# Minibinder edits against a bacterial DUF2132 domain-containing protein

Target sequence: MEQNSKDPLHGKRLDAILEELVDYYHGFEELGKQINIRCFNENPSINSSLKFLRKTDWARKKVESLYLYVLRQKKKKGLL

Starting minibinder: GPAIRAIQRELDRLQSAFMDAFERYENAKDKGRSLDRPLRQFQRIYNRLQALLARAERNGASDELLDQIRSARDSARYMIREVRENQ

A model of the two together, with the target as the first chain:
């Protein structure tokens, strides 16, 4: 498996990450409790969230960190 | 310690200010209004993040916290460039 050793999510699309997080938490309401980002709490949508996250590195890193946490939880539960 | 906790709180405040500036910018851009205010907001946020980074370095903040401050500063710099390109 080849990927950048400093980027465990190399090649993973941000839209896919966001969709999986919304699915895992059953909506933006619960996702917004995990990460306090305005686009998750006010008129949330995949498109509005992507617009902000693509331009905002610090926010995108929070989302990616949460995604890695969720992957670890799924592995513990045998859901992968 | 108390100094690192204060630094963390200031980063949180500046990230919230960033979200306010971003919303103002997108709304002004969509309505063809002046971008002067969001530009000034991002410039102020950038300058404060630069000062916060120096403060965090002096107080021995972890590499993780320093990287978070750098990421926020770089995002503010990116937005200053984008706002200027859309003026």

All structures and binding effects here are model predictions, and experiments might show something different.

## Helix 1 and the target's Arg38, Phe52 and Trp58

Design 1 applies D20T, F22Y and S71G to the starting binder, the initial baseline. All told, this variant is predicted to bind much more weakly. In the baseline, Asp20 pairs with target Arg38, Phe22 rests on target Phe52 and Lys55, and Ser71 hydrogen-bonds to target Asp57 and the Trp58 backbone. The variant has no reliable placement, so its contacts are unknown.

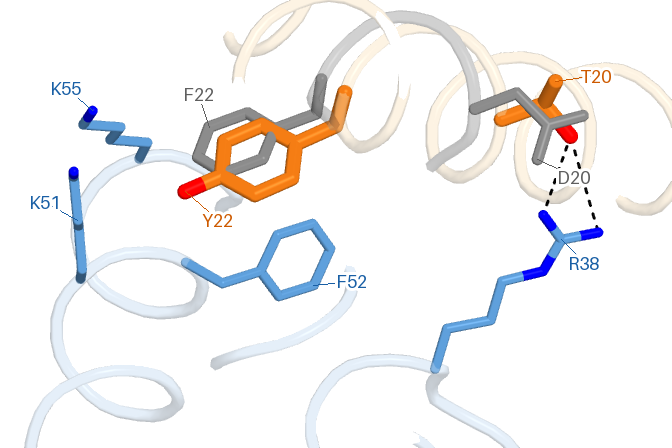
F22Y and D20T near target Arg38, Phe52 and Lys55, with old side chains gray, new ones orange and target residues blue. Each close-up shows one of several predicted models, with close polar atoms joined by dashes; the text goes by what most predictions agree on, which may be fewer bonds.

Design 2 combines F18M, M19F and F22L, and predicted binding deteriorates sharply. The original side chains all meet target Phe52, and binder Phe18 and Met19 also cover target Trp58. No dependable pose emerges, which suggests that hydrophobicity alone is insufficient here.

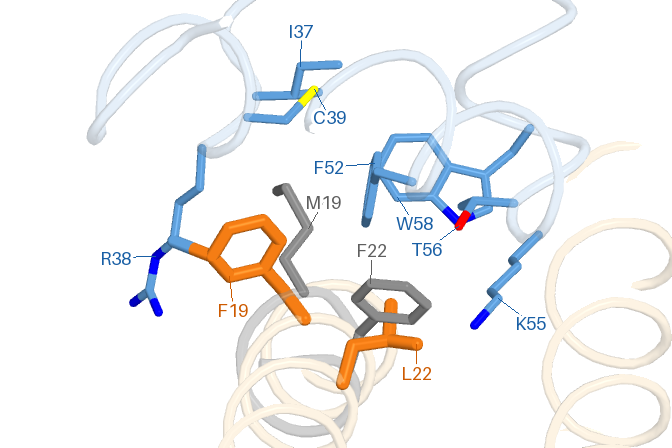
M19F and F22L beside target Arg38, Phe52 and Trp58.

With F22L and K29E, design 3 trails the baseline by far in predicted binding. Glutamate should relieve the repulsion between binder Lys29 and target Lys55, but the complex cannot be modelled with confidence. Losing the binder's Phe22 ring may outweigh any gain.

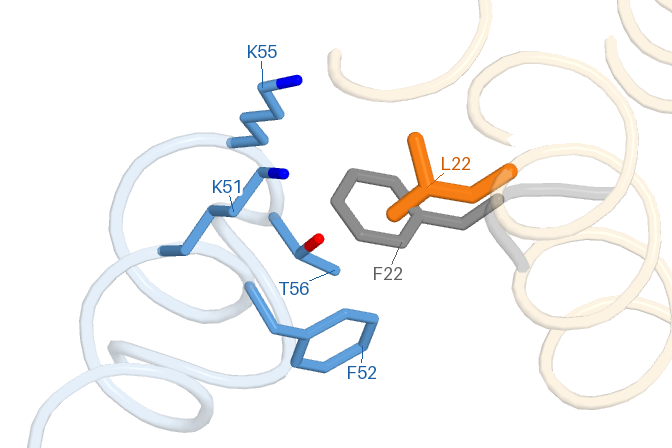
F22L beside target Lys51, Phe52 and Lys55.

Design 4, with Q15M, E26V and S71F, is expected to bind far more weakly. Valine cannot reproduce the salt bridges from binder Glu26 to target Lys51 and Lys55, and the other edits change side chains lying against target Trp58. The pose is too uncertain to separate these effects.

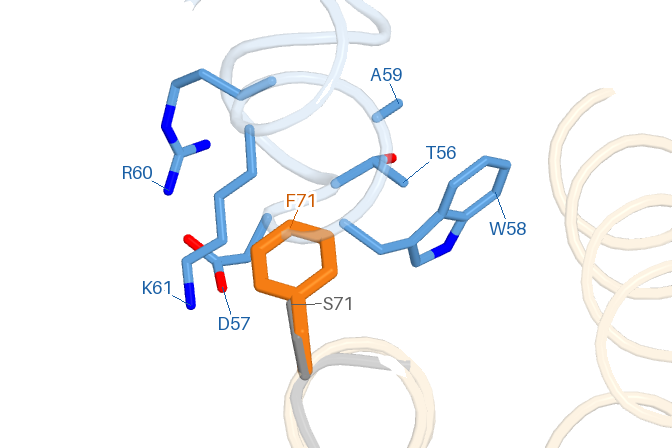
S71F overlaid on the baseline pose, near target Asp57, Trp58 and Lys61.

After Q15N, D20L and F22A in design 5, modelled binding falls steeply. The edits shorten a side chain touching target Trp58, remove a charge partner of target Arg38 and strip the ring from target Phe52. Any of these could explain the lack of a credible pose.

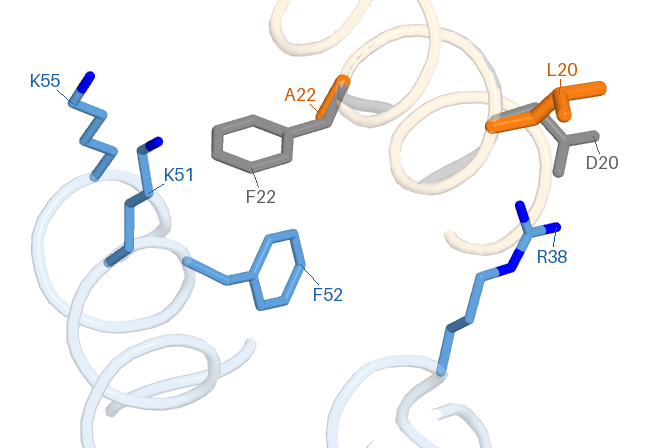
F22A and D20L overlaid on the baseline pose, near target Arg38 and Phe52.

Design 6 carries R9A, Q15I and S62D, and its predicted binding lags well behind the baseline's, with no settled pose. Of the replaced residues, only Gln15 steadily touches the target, at Trp58. Branched isoleucine may fit poorly there, though the other edits could matter indirectly.

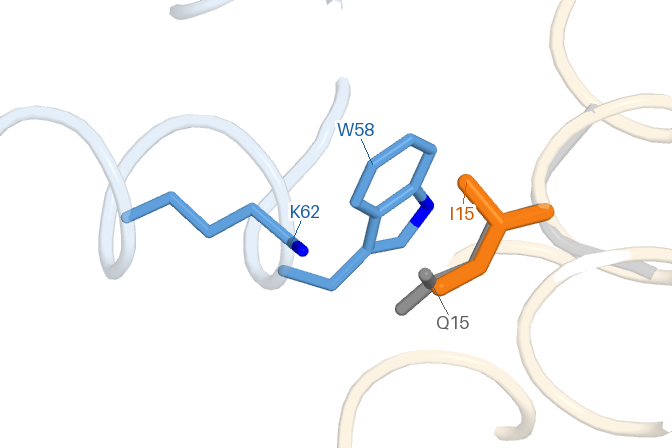
Q15I overlaid on the baseline pose, beside target Trp58 and Lys62.

Design 7, the F18T and K29Y variant, is computed to bind much more weakly and has no trustworthy placement. Tyrosine removes a positive charge near target Lys55, while threonine offers little of the surface that binder Phe18 presents to target Phe52, Thr56 and Trp58.

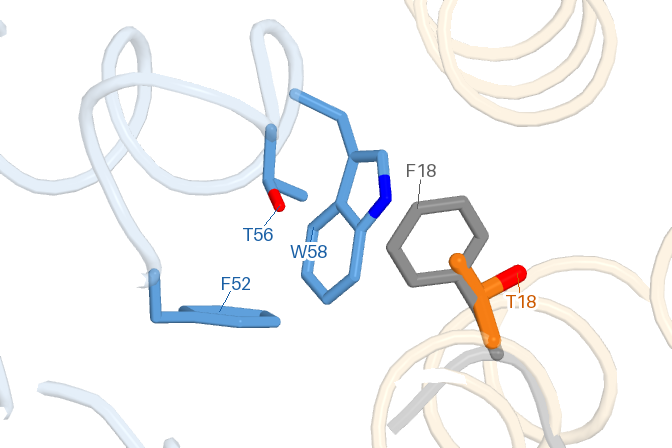
F18T overlaid on the baseline pose, near target Phe52, Thr56 and Trp58.

Design 8 introduces D20E and K29R, and predicted binding drops markedly. Both edits preserve charge, negative facing target Arg38 and positive near target Lys55, yet the pose becomes uncertain. The old contacts offer no clear explanation.

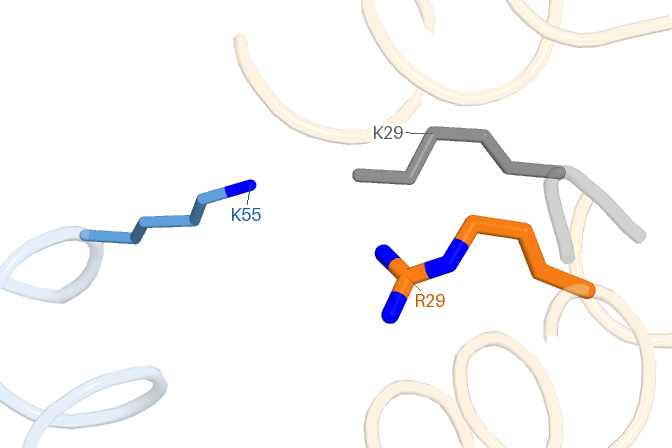
K29R next to target Lys55.

With Q15E and F18H, design 9 surpasses the baseline in predicted binding. Binder Glu15 stays against target Trp58 and adds a salt bridge to target Lys62. Binder His18 keeps a ring on that tryptophan but gives up phenylalanine's contacts with target Phe52 and Thr56. The new charge pair plausibly helps, although neither edit is tested alone. Both enter the baseline.

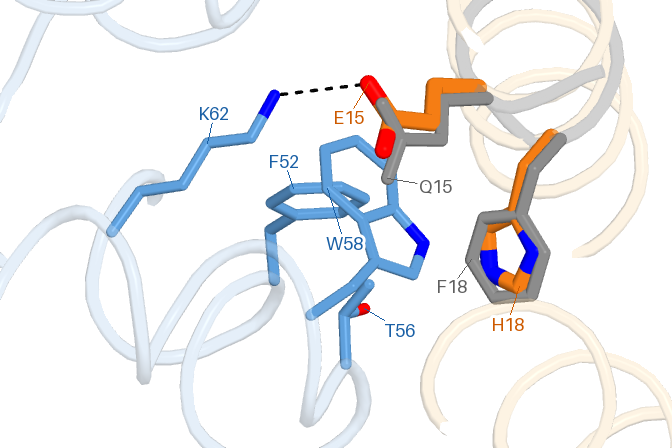
F18H and Q15E among target Phe52, Thr56, Trp58 and Lys62.

## The surface around target Lys55 and Asp57

Design 10 adds D74E, M79F and E82A on helix 3 and is predicted to bind far more weakly, without a reliable pose. Binder Asp74 has no steady contact and Met79 only grazes target Lys55, whereas Glu82 lies against that lysine and forms a salt bridge with it. Losing this bridge is one possible cause.

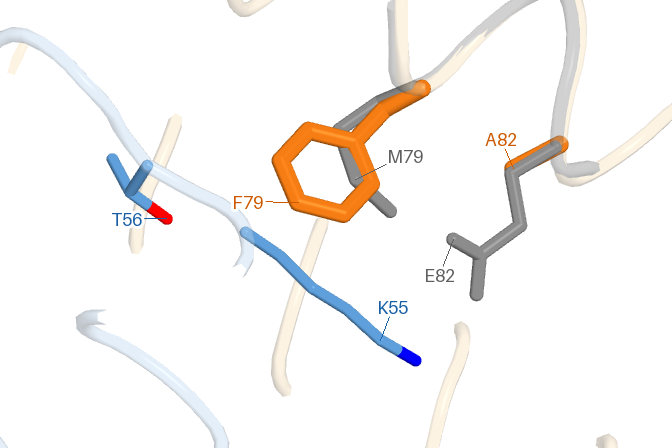
M79F and E82A overlaid on the baseline pose, beside target Lys55 and Thr56.

After E15L, F22Y and S71F in design 11, expected binding deteriorates greatly. Leucine cannot pair with target Lys62, and phenylalanine cannot make serine's side-chain hydrogen bonds around target Asp57. Tyrosine adds a hydroxyl to the ring that touches target Lys51, Phe52 and Lys55. No convincing complex is obtained.

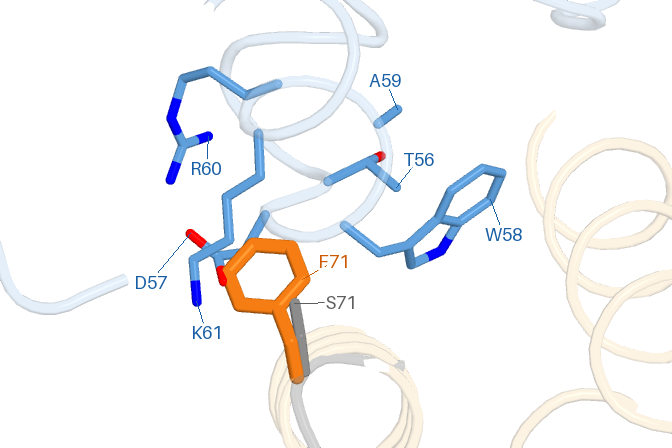
S71F overlaid on the baseline pose, near target Thr56, Asp57 and Trp58.

Design 12 pairs F22Y with E26R, and its predicted binding falls far short of the baseline's. The binder adopts a different pose, with its Tyr22 against target Tyr25 and Gln34 and hydrogen-bonded to target Glu30. Binder Arg26 merely brushes target Tyr25. Reversing the charge that paired with target Lys55 may disfavor the original site.

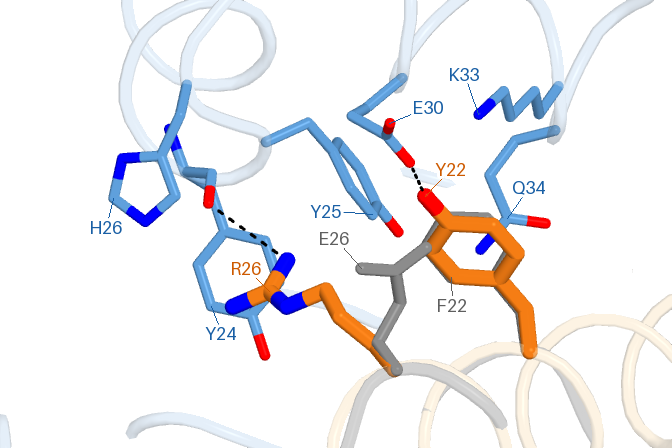
F22Y and E26R near target Tyr25, Glu30 and Gln34, with the baseline binder overlaid on the variant's pose.

All told, design 13, with E26Q, K29R and Y78Q, is predicted to bind more weakly. The pose again shifts. Binder Gln26 and Arg29 both engage target Glu30, with the arginine also near the like charge of target Lys33, and binder Gln78 has no steady partner. Removing both an acid and a ring from target Lys55 may release the binder from that site.

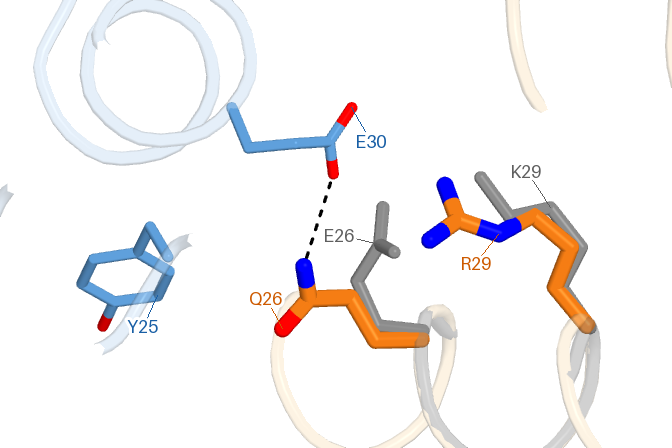
E26Q and K29R near target Tyr25 and Glu30, with the baseline binder overlaid on the variant's pose.

## The target's Arg38 and the rim of Trp58

Design 14 makes M19E, E23D and S71A, and predicted binding improves. Binder Glu19 retains methionine's packing on target Ile37, Arg38, Phe52 and Trp58 and adds a hydrogen bond to the Arg38 backbone. The shorter binder Asp23 keeps the salt bridge to target Arg38 without crowding the like-charged target Glu42. Binder Ala71 loses serine's hydrogen bonds but still touches target Trp58, whose backbone now bonds to binder Ser75. These edits share the credit and join the baseline.

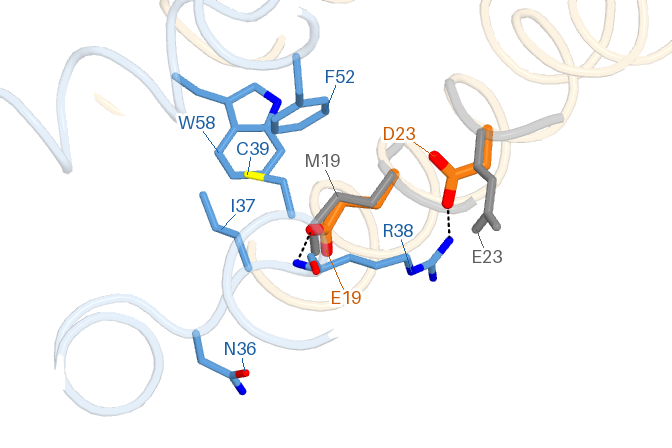
M19E and E23D beside target Ile37, Arg38, Phe52 and Trp58.

With E15L and E19W, design 15 trails the baseline badly in modelled binding. Binder Leu15 still touches target Trp58 but has no bridge to Lys62. Binder Trp19 loses the backbone hydrogen bond and trades target Ile37 and Trp58 for Cys39 and Glu42. Binder Ser16 gains a hydrogen bond to target Arg38 and binder His18 reaches target Phe52. However, the binder loses the Asp23 bridge to target Arg38, the Glu26 bridge to target Lys51 and the Ala71 contact with target Trp58. The large indole may be displacing its neighbors.

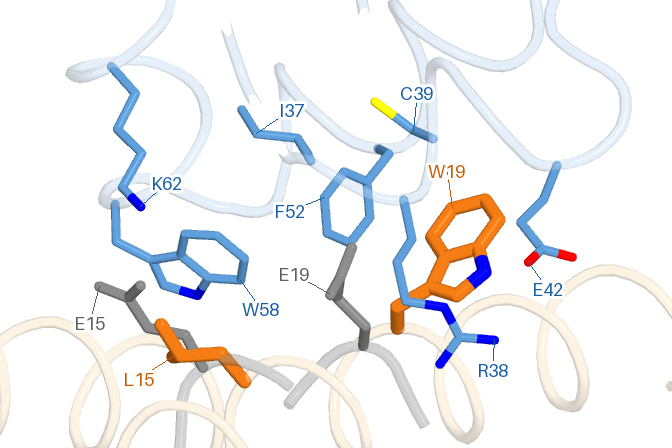
E19W and E15L among target Arg38, Glu42, Phe52, Trp58 and Lys62.

Design 16 contains G1S, N27D and D67E and is expected to bind much more weakly, with an unresolved pose. None of the replaced residues steadily touches the target, so contacts do not explain this result. It is a reason for caution when blaming an uncertain pose on any one interface edit.

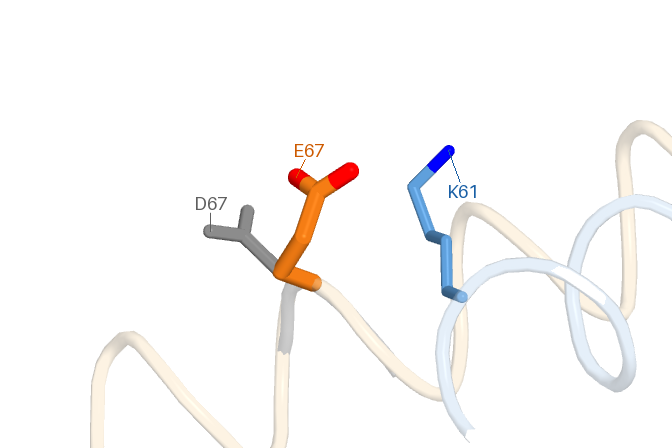
D67E overlaid on the baseline pose, near target Lys61.

After E15Y, A28L and E57Q in design 17, predicted binding strengthens. Binder Tyr15 replaces the salt bridge with packing against both target Trp58 and Lys62, a natural role for a ring between an indole and a long lysine side chain. Binder Glu26 loses its bridge to target Lys51. Binder positions 28 and 57 have no steady target contact before or after, so tyrosine is the likeliest contributor, though it is not isolated. All three edits pass into the baseline.

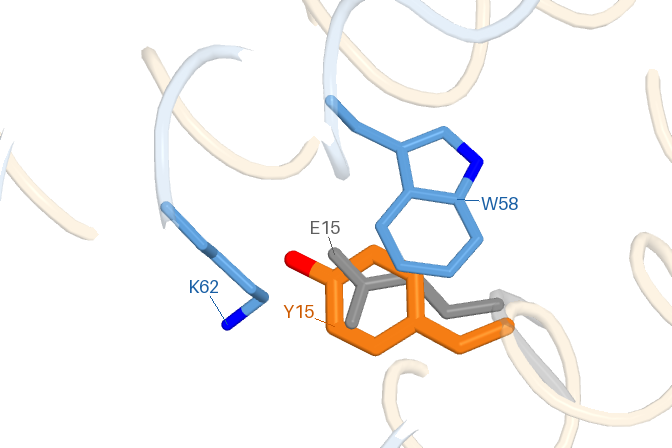
E15Y beside target Trp58 and Lys62.

Design 18, with F22K and A71Y, ranks far below the baseline in predicted binding and yields no dependable pose. Lysine puts a positive charge where the binder's ring meets target Lys51 and Lys55, and tyrosine may be too large for alanine's place against target Trp58.

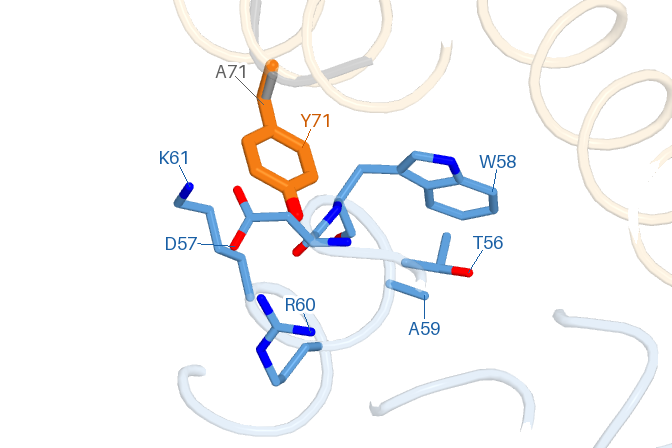
A71Y overlaid on the baseline pose, near target Asp57, Trp58 and Lys61.

## What the target favors

Design 17 is the best overall, with a confidently modelled interface and predicted binding far better than the start. Its net edits are Q15Y, F18H, M19E, E23D, A28L, E57Q and S71A.

Final sequence: GPAIRAIQRELDRLYSAHEDAFDRYENLKDKGRSLDRPLRQFQRIYNRLQALLARAQRNGASDELLDQIRAARDSARYMIREVRENQ

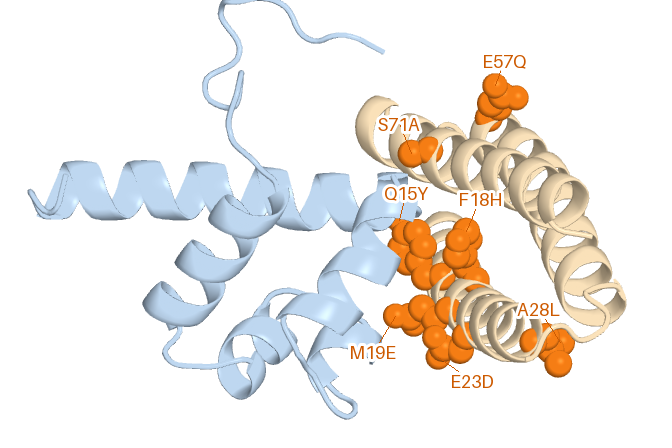
The final complex, with the target pale blue, the binder pale orange and side chains that differ from the start as orange spheres.

The predictions favor a binder that surrounds target Trp58. Binder position 15 does best when it also reaches target Lys62, through glutamate's charge or tyrosine's ring. Histidine serves at position 18, touching target Thr56 as well in the final model. Position 71 appears to need a small side chain such as alanine or serine, while binder Ser75 hydrogen-bonds to the backbone of target Asp57 and Trp58.

Around target Arg38, the predictions favor acids on the binder: Glu19 for packing and a backbone hydrogen bond, and Asp20 and Asp23 for salt bridges. Binder Phe22 covers target Lys51, Phe52 and Lys55, and every design replacing it fares far worse. Binder Glu26 rests on target Lys51, while binder Tyr78 and Glu82 meet target Lys55, the latter with a salt bridge. Binder Lys29 remains close to that like charge, but no design changing it improves predicted binding.

The predictions argue against bulky rings at binder positions 19 and 71, aliphatic side chains at 15, and loss of the acids at 20, 26 and 82. Because every design changes several residues together, these preferences remain inferences about individual positions.